# An antibody Fv against a Bacteroidota NIL domain protein

The target is a NIL domain-containing protein from Bacteroidota, possibly one domain of a longer chain.

Target sequence: MKLNLLSCDAQRPDRRAIANCIVAISSNISESLSNELTGILLEGDAVEIEIEDKDTASALRALRKLDIDYEIIE

Starting design: VH: EVKLVESGGGLVQPGGSLKLSCATSGFKISSHGMYWVRQNSEKRLEWVAFIRGRKGSIFYADIVKGRFTISRDNAKNTLYLQMSRLKSEDTAMYYCTRGIFIVSSDNGFIKTLPDWGQGTLVTVSA VL: DIQMTQTTSSLSASLGDRVTISCRASQDVSKRLNWYQQKPDGTVKLLIFYADNLESGVPSRFSGSGSGTDYSLTISNLEQEDIATYFCQQRYGPTLTFGGGTKLEIL

Predicted starting complex, target first:
């Protein structure tokens, strides 16, 4: 499943929690890359990622818990 | 469904002005970097202006700096290009595009332009 | 700015052929290179990103390769719908620039 991560709307974004979430839900994103993508997301630019097909509902819930806006591509 | 629709092109004399619009739907314009890219009669593509997503930083190609202004109305989901002091060299099809960062298979990343409008033609002729 | 050169401005091929379109950058772009298809009606699609990654929904007969300054787009088993102009585009430097395009015609 592919997602566009759009923004984090939290008043005080938890950068480490966001980066850990991206590693946990993604197919092949390294910890170093996840830290860079978190920075892009906090600047408000969209990032496309691929997530594991299993537990997609859990992945989407984790994103919403962190106040991350997303859109589903496929 | 992502849609981008440009309008406001037309025929204008050198030194004239035009304002282009790009109506978007299927995404929040404030969440994405947005570009104006033009294609001249020789089919060469060049970027013209860029506005970054939520932070809204603005960048211009040198050849249009001081003459063109990119802006957006987030409530209307619309991107604009105000063009002034137009020259014959500005004659082109003007495309509005959405930028998205994509991750490569080897953990690199790059900004891409996956979504383009159909374009609006600007002709600058005496 | 980084200049992108596509030395072949047009080429003709037959259905079922394999063609390769070249793109050269004026400096190392470290695979920060995309390929776009522009159909005759003007519609533009992303085909390949980061030199060799296939965009979702693009047929597997398209592939990209290269590194440094030299990059290629290969189209295998050409189909009628592949009539288009193909552009490379770099995003390594502070601005983005496009190649001049290669128009593909099918005989």
């Amino acid at each position: 499943m592919k997602l566009n991560l759009l923004s984090c709307d939290a008043q005080r974004p938890d950068r480490r929690a966001i980066a850990n979430c991206i590693v946990a839900i993604s197919s092949n994103i390294s910890e170093s890359l996840s830290n860079e993508l978190t920075g892009i997301l906090l600047e408000g630019d969209a990032v496309e990622i691929e997530i594991e097909d299993k537990d997609t509902a859990s992945a989407l819930r984790a994103l919403r818990k962190l106040d991350i806006d997303y859109e589903i591509i496929e | 469904e992502v849609k981008l629709v440009e309008s406001g092109g037309g025929l204008v004399q050198p030194g004239g002005s035009l304002k282009l619009s790009c109506a978007t739907s299927g995404f929040k314009i404030s969440s994405h970097g947005m570009y104006w890219v033009r294609q001249n009669s020789e089919k060469r593509l060049e970027w013209v202006a860029f506005i970054r997503g939520r932070k809204g930083s603005i960048f211009y190609a040198d050849i249009v700096k001081g003459r063109f202004t990119i802006s957006r109305d987030n409530a209307k989901n619309t991107l604009y290009l105000q063009m002034s002091r137009l020259k014959s060299e500005d004659t082109a099809m003007y495309y509005c595009t959405r930028g998205i960062f994509i991750v490569s298979s080897d953990n690199g990343f790059i900004k891409t332009l996956p979504d383009w409008g159909q374009g609006t033609l600007v002709t600058v002729s005496a | 700015d980084i200049q992108m050169t596509q030395t072949t401005s047009s080429l003709s091929a037959s259905l079922g052929d394999r063609v390769t379109i070249s793109c050269r950058a004026s400096q190392d772009v470290s695979k920060r290179l995309n390929w776009y298809q522009q159909k005759p009606d003007g519609t533009v699609k992303l085909l390949i990103f980061y030199a060799d990654n296939l965009e979702s929904g693009v047929p597997s007969r398209f592939s990209g390769s290269g590194s440094g300054t030299d990059y290629s787009l290969t189209i295998s088993n050409l189909e009628q719908e592949d009539i288009a102009t193909y552009f490379c585009q770099q995003r390594y430097g502070p601005t983005l620039t496009f190649g001049g395009g290669t128009k593909l015609e099918i005989l």

Nothing here has been made or assayed, so all structures and binding effects are predictions. Numbering is sequential along each chain, not by an antibody scheme. Binder residues are marked heavy or light, and unmarked residues are the target's.

The starting design sits on the target through its heavy chain. In CDR-H3, heavy Phe101 packs against Ile40, Asp45 and Val47 and forms backbone hydrogen bonds with Ala46 and Glu48. Heavy Val103 and Phe109 lie on the helix around Leu33, and heavy Asn107 reaches the adjoining loop at Asn28 and Ser30. CDR-H1 touches Leu6 and Ala46, while CDR-H2 meets Ser7, Asp9 and the stretch from Glu43 to Asp45. Each trial modifies the working design, meaning the best one so far.

## The CDR-H3 tip and CDR-H2

When heavy S105Y/N107R is modeled, the complex is destabilized. Heavy Asn107 hydrogen-bonds to the backbone of Asn28 and Ser30 and to the Ser30 side chain, whereas arginine only grazes Asn28 and Leu33. Tyrosine at heavy 105 stays as peripheral as serine, and heavy Val103 leaves Leu37. The loop plausibly suits a short amide, though the two substitutions cannot be separated.

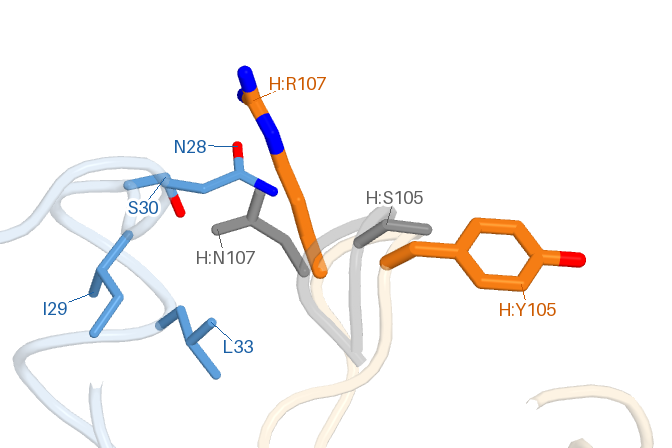
Heavy S105Y/N107R near Asn28, Ile29, Ser30 and Leu33, with old side chains gray, new ones orange and target residues blue. Dashes in these pictures mark polar contacts in a single prediction; a bond that most other predictions lack is treated as absent in the text.

Heavy R54Y/R98K renders the binder much less sticky in the prediction. Heavy Arg54 offers a hydrogen bond to Ser7, a salt bridge to Asp9 and a backbone hydrogen bond with Gly44, while tyrosine merely rests on Gly44. Lysine at heavy 98 loses the salt bridge to Glu71. New packing by heavy Ile100 on Ala46 and Val47 evidently cannot compensate.

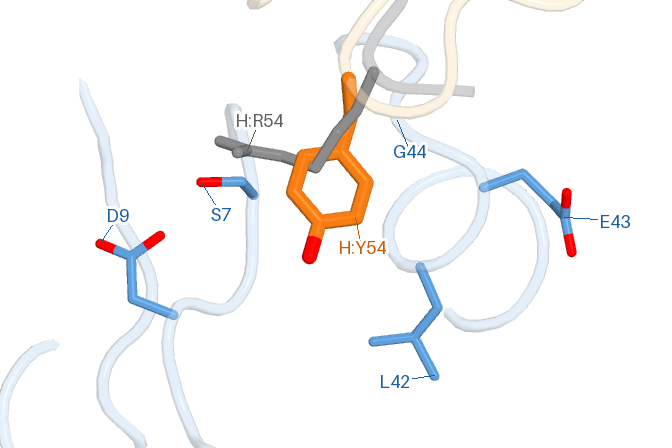
Heavy R54Y near Ser7, Asp9, Glu43 and Gly44.

## CDR-H1 and the target's strands

Once heavy H32F/S57D is made, the predicted interaction is strengthened, and both substitutions enter the working design. Histidine at heavy 32 packs only on Ala46, while the more hydrophobic phenylalanine also covers Asn4 and Leu6. Heavy 57 has no steady contact either way, so the ring is the likelier contributor. Heavy Ser105 gains a backbone hydrogen bond to Asn28, and the heavy Arg98 salt bridge to Glu71 proves dispensable.

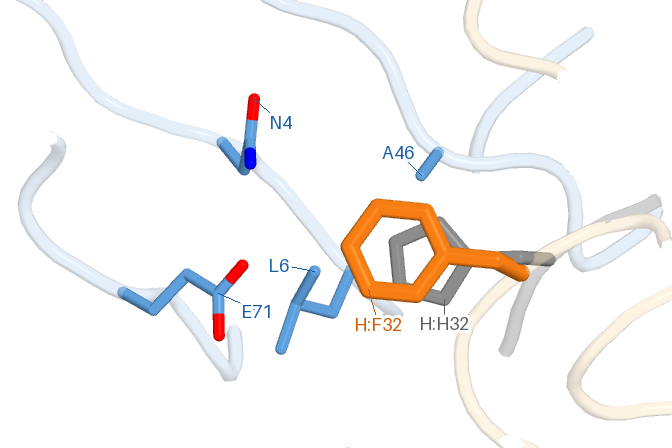
Heavy H32F near Asn4, Leu6, Ala46 and Glu71.

Modeling heavy F32V destabilizes the complex. Valine keeps Ala46 but falls short of Asn4 and Leu6. Neighboring contacts go too: heavy Ser31 with Leu6, heavy Arg52 with Asp45, and the heavy Arg54 hydrogen bond to Ser7. This site seems to need reach as well as hydrophobicity.

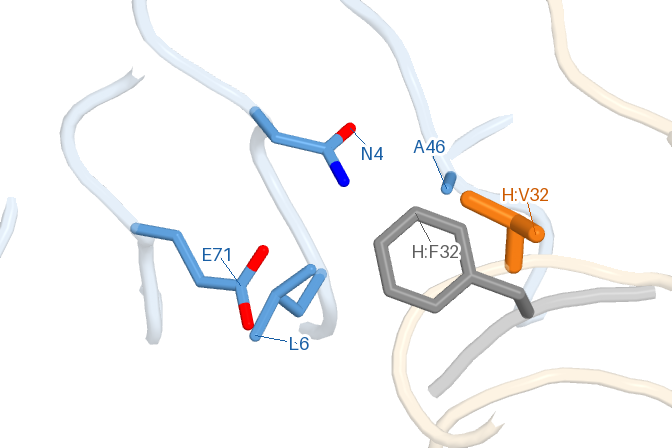
Heavy F32V near Asn4, Leu6, Ala46 and Glu71.

Heavy F101L is predicted to leave the binder far less sticky. Leucine still packs on Ile40 and Val47, but loses Asp45 and the backbone hydrogen bond with Ala46. Farther along, heavy Ser105 lets go of Asn28 and heavy Phe109 of Leu37. The aromatic ring probably helps seat the whole loop.

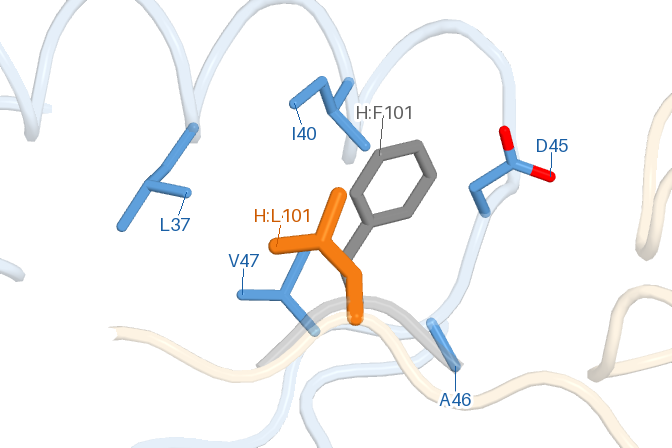
Heavy F101L near Leu37, Ile40, Asp45, Ala46 and Val47.

With heavy S31H in place, the computed interaction is essentially preserved. Histidine packs on Leu6 just as serine does and finds no new partner, so the working design keeps serine.

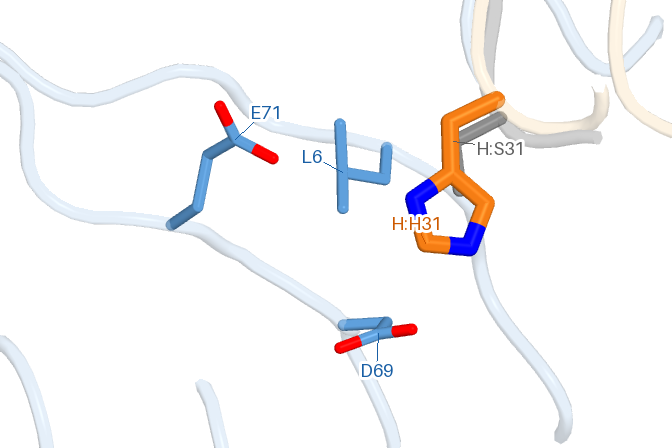
Heavy S31H near Leu6, Asp69 and Glu71.

## CDR-H3 and its flanking loops

When heavy S105L/N107F is modeled, the complex is severely destabilized. No reliable binding mode emerges, so the new contacts are unknown. Phenylalanine cannot supply the side-chain hydrogen bonds that heavy Asn107 makes around Asn28 and Ser30, a likely cost, although the leucine may also contribute.

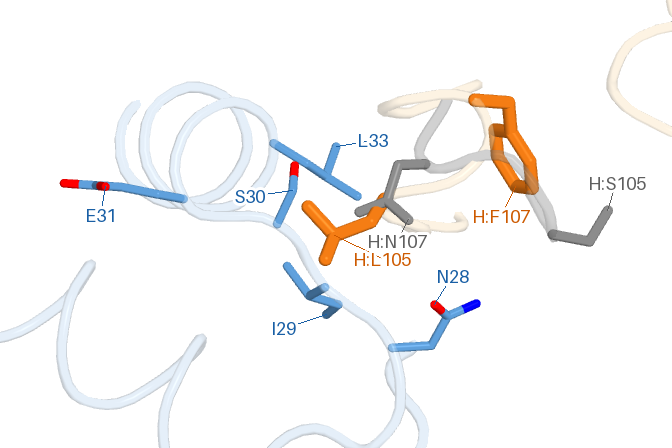
Heavy S105L/N107F, laid onto the earlier design's pose, near Asn28, Ile29, Ser30 and Leu33.

Heavy F101W makes the binder neither more nor less sticky in the model. Tryptophan retains the packing and backbone bonds of phenylalanine, supporting the idea that an aromatic ring suits this site. Its extra hydrogen bond to Asp45 brings no evident benefit, and phenylalanine stays.

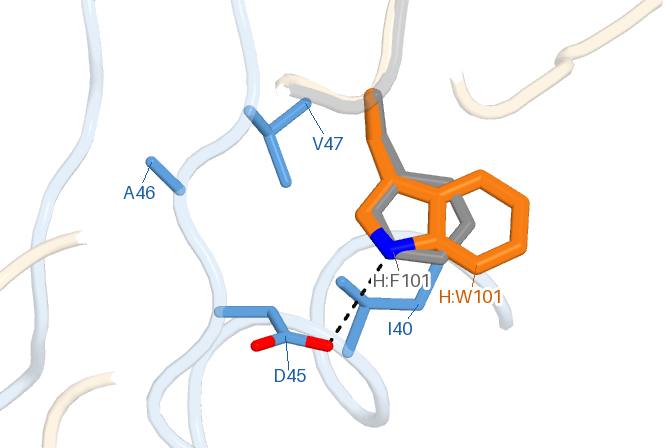
Heavy F101W near Ile40, Asp45, Ala46 and Val47.

Once heavy S31L/F101D is made, the predicted interaction is badly undermined. The variant has no dependable placement on the target. Aspartate would replace a well-packed ring with a negative charge beside Ile40, Val47 and the acidic Asp45. That looks unfavorable, but leucine at heavy 31 may share the blame.

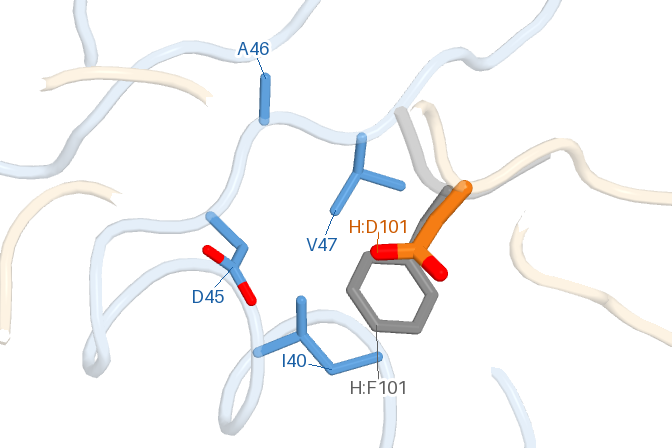
Heavy F101D near Ile40, Asp45, Ala46 and Val47.

Modeling heavy S31L/S105D sharply destabilizes the complex. Leucine keeps the Leu6 contact, while aspartate at heavy 105 loses the backbone hydrogen bond to Asn28. Heavy Phe32 also comes off Asn4, and heavy Arg52 loses a salt bridge to Glu43. Added negative charge may suit this acidic target poorly, but the contacts do not fully explain so large a drop.

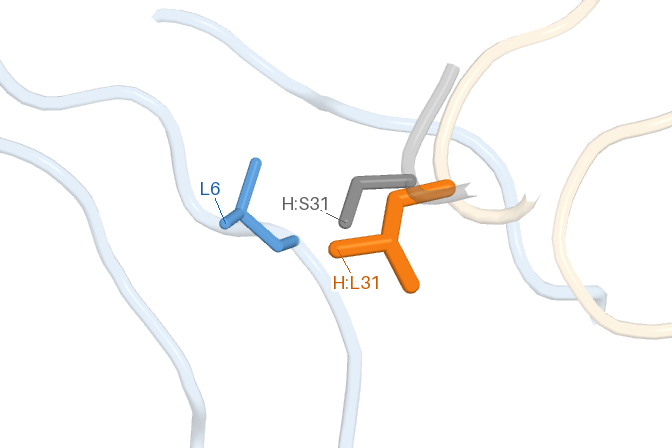
Heavy S31L near Leu6.

Heavy I102K renders the binder stickier in the prediction and is carried forward. Isoleucine only packs against Glu48, whereas lysine forms a salt bridge with it. Matching that charge apparently outweighs the packing lost by heavy Asn107 on Ile29 and Ser30 and by heavy Phe109 on Leu37.

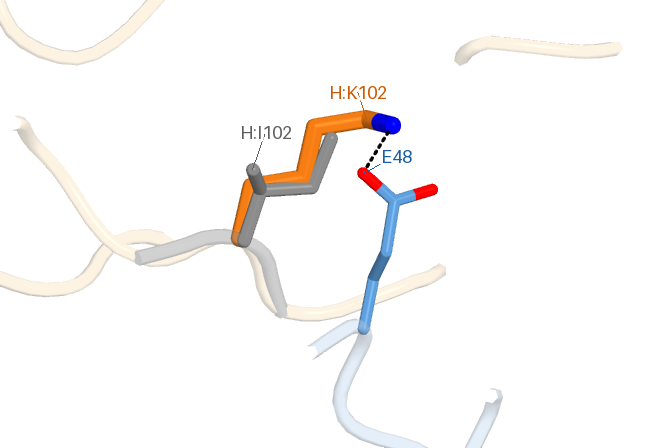
Heavy I102K near Glu48.

## CDR-H2 and the Gly44 loop

With heavy R54S/F101Y, the computed interaction holds about level, and the pair is not adopted. Tyrosine reproduces the contacts of heavy Phe101. Serine gives up Ser7 and the salt bridges that heavy Arg54 now makes with Asp9 and Asp69, yet keeps the backbone hydrogen bond with Gly44. Unless tyrosine masks a loss, that bond may matter more than the charge.

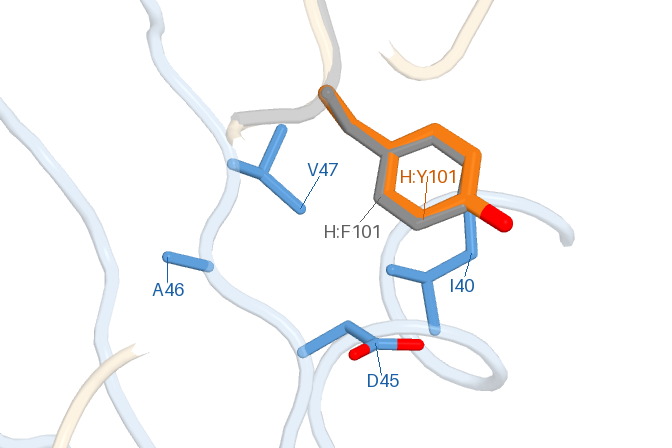
Heavy F101Y near Ile40, Asp45, Ala46 and Val47.

When heavy R52K/G108P is modeled, the complex is greatly destabilized. Lysine at heavy 52 trades the salt bridge with Asp45 for one with Glu43, and proline only brushes Leu33 and Glu36. Heavy Asn107 loses its bonds to the Asn28 and Ser30 backbone and heavy Val103 leaves Leu37, although heavy Phe109 gains Leu37 and Val47. Proline may distort the loop tip, but its effect is not isolated.

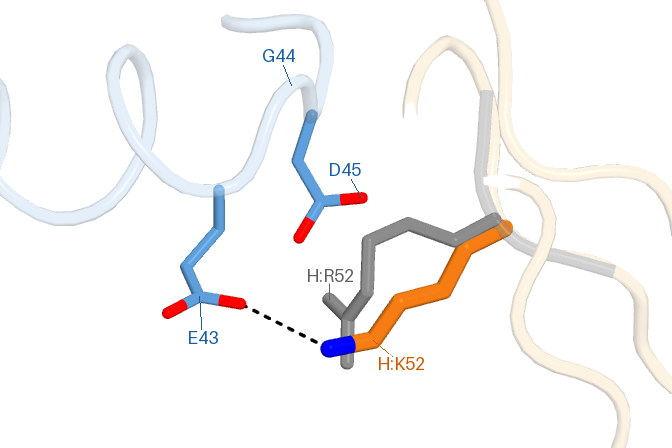
Heavy R52K near Glu43, Gly44 and Asp45.

Heavy R54H/N107W is expected to make the binder much less sticky. Histidine packs on Ser7 and Gly44 without arginine's salt bridges or hydrogen bonds, including the backbone bond that serine retains. Tryptophan at heavy 107 simply leans on Ser30, and heavy Phe109 regains Leu37. Both substituted sites exchange polar bonds for plain packing, and either could account for the decline.

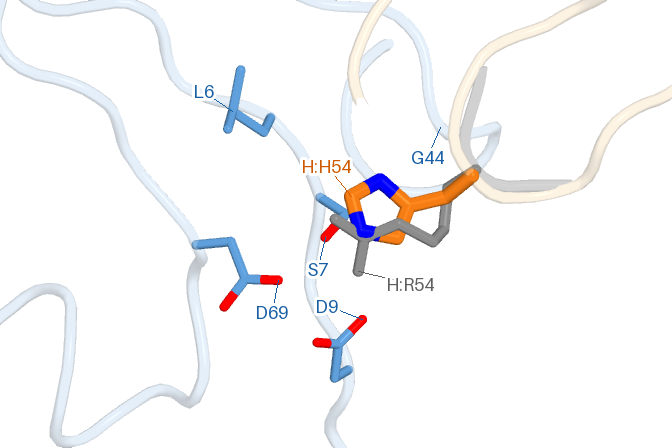
Heavy R54H near Leu6, Ser7, Asp9, Gly44 and Asp69.

## The helix face and the light chain

Once heavy S31R/F109Y is made, the predicted interaction is about the same, so the working design stands. Arginine adds a salt bridge to Asp69, tyrosine keeps the helix packing and hydrogen-bonds to Glu36, and light Ser56 bonds to Lys2. The cost of stripping water from these polar groups may cancel their benefit.

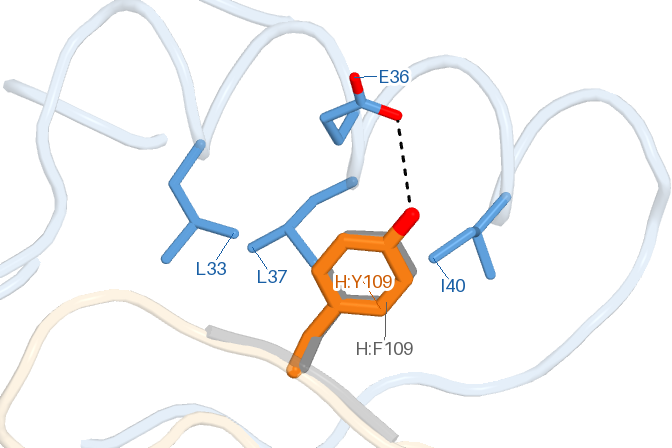
Heavy F109Y near Leu33, Glu36, Leu37 and Ile40.

Modeling heavy F50Y with light S56Y leaves the complex largely unaffected, and neither is kept. The new hydroxyl at heavy 50 turns a glancing contact with Asp45 into a hydrogen bond, to no clear advantage. Light 56, in CDR-L2, scarcely reaches Lys2 with either side chain.

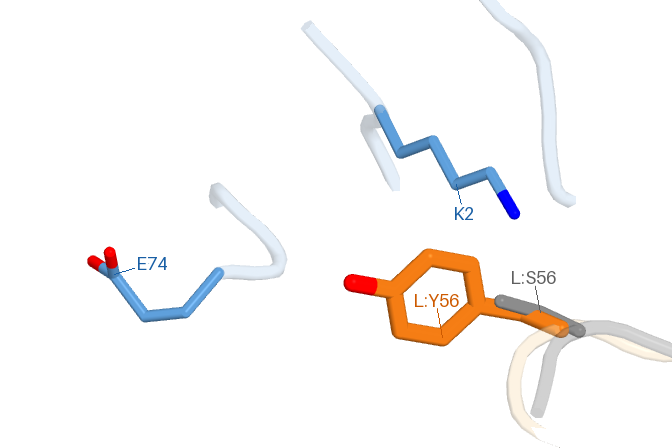
Light S56Y near Lys2 and Glu74.

Heavy F109S with light G93S is predicted to make the binder stickier, and both join the working design. Serine at heavy 109 gives up packing on Leu33, Glu36 and Ile40 for a hydrogen bond to Glu36. Heavy Asn107 regains Ile29 and Ser30, and heavy Arg52 packs on Gly44. Tyrosine also bonds to Glu36 without a gain, so the smaller size may be what lets the loop settle. Light 93 has no steady contact before or after, but an indirect contribution remains possible.

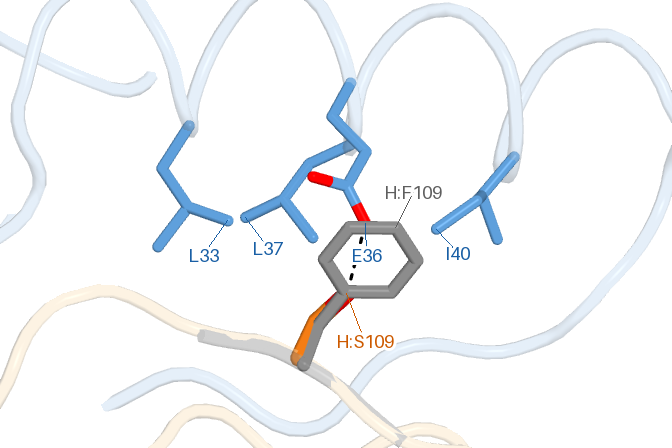
Heavy F109S near Leu33, Glu36, Leu37 and Ile40.

After light L96P, the computed interaction is preserved. Neither leucine nor proline at this CDR-L3 position holds a contact with the target, and leucine stays.

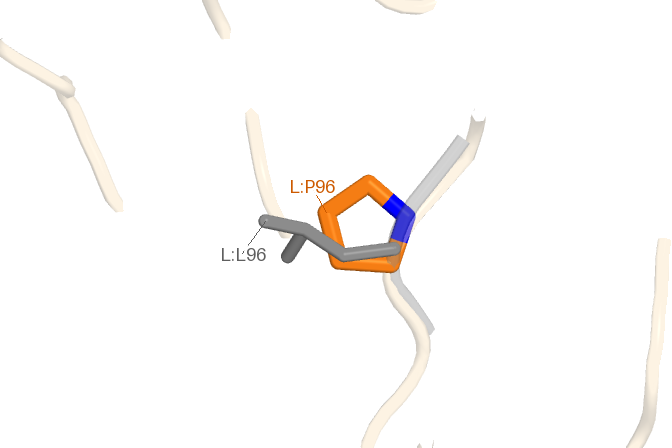
Light L96P, with no target residue close enough to draw.

## What the target wants

The best design carries heavy H32F/S57D/I102K/F109S and light G93S. It is predicted to bind far better than the start, with a confidently modeled interface.

Final design: VH: EVKLVESGGGLVQPGGSLKLSCATSGFKISSFGMYWVRQNSEKRLEWVAFIRGRKGDIFYADIVKGRFTISRDNAKNTLYLQMSRLKSEDTAMYYCTRGIFKVSSDNGSIKTLPDWGQGTLVTVSA VL: DIQMTQTTSSLSASLGDRVTISCRASQDVSKRLNWYQQKPDGTVKLLIFYADNLESGVPSRFSGSGSGTDYSLTISNLEQEDIATYFCQQRYSPTLTFGGGTKLEIL

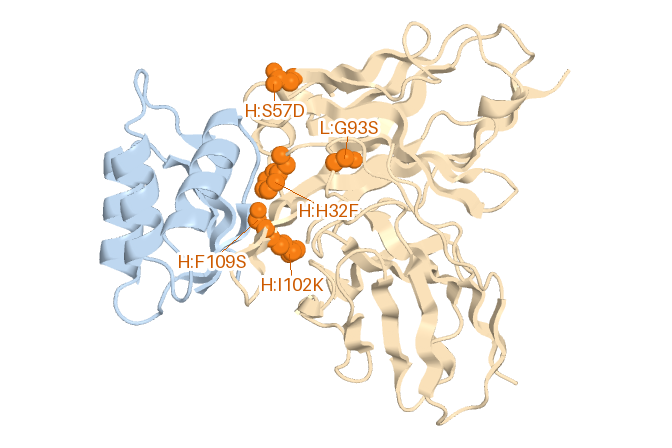
The final complex, with the target pale blue, the binder pale orange and side chains that differ from the start as orange spheres.

The predictions favor an aromatic residue at heavy 101, against Ile40, Asp45 and Val47, with its backbone paired to Ala46 and Glu48. They also favor phenylalanine at heavy 32 across Asn4, Leu6 and Ala46, and lysine at heavy 102 facing Glu48. Heavy Arg52 and Lys111 meet Asp45 with further positive charge, and heavy Val103 covers Leu33 and Leu37.

At the CDR-H3 tip, the favored arrangement is small and polar: heavy Ser105 and Asn107 against the Asn28 loop, and heavy Ser109 against Glu36, though each is only varied alongside another substitution. At heavy 54, the backbone bond with Gly44 appears worth protecting, whether with arginine or serine.

The predictions argue against swapping the rings at heavy 32 or 101 for smaller aliphatic residues. On evidence from paired substitutions, they also discourage bulk at heavy 105 and 107, rings at heavy 54, aspartate at heavy 101 or 105, leucine at heavy 31, and heavy R52K/G108P. An extra hydrogen bond or salt bridge is not enough in itself to improve predicted binding.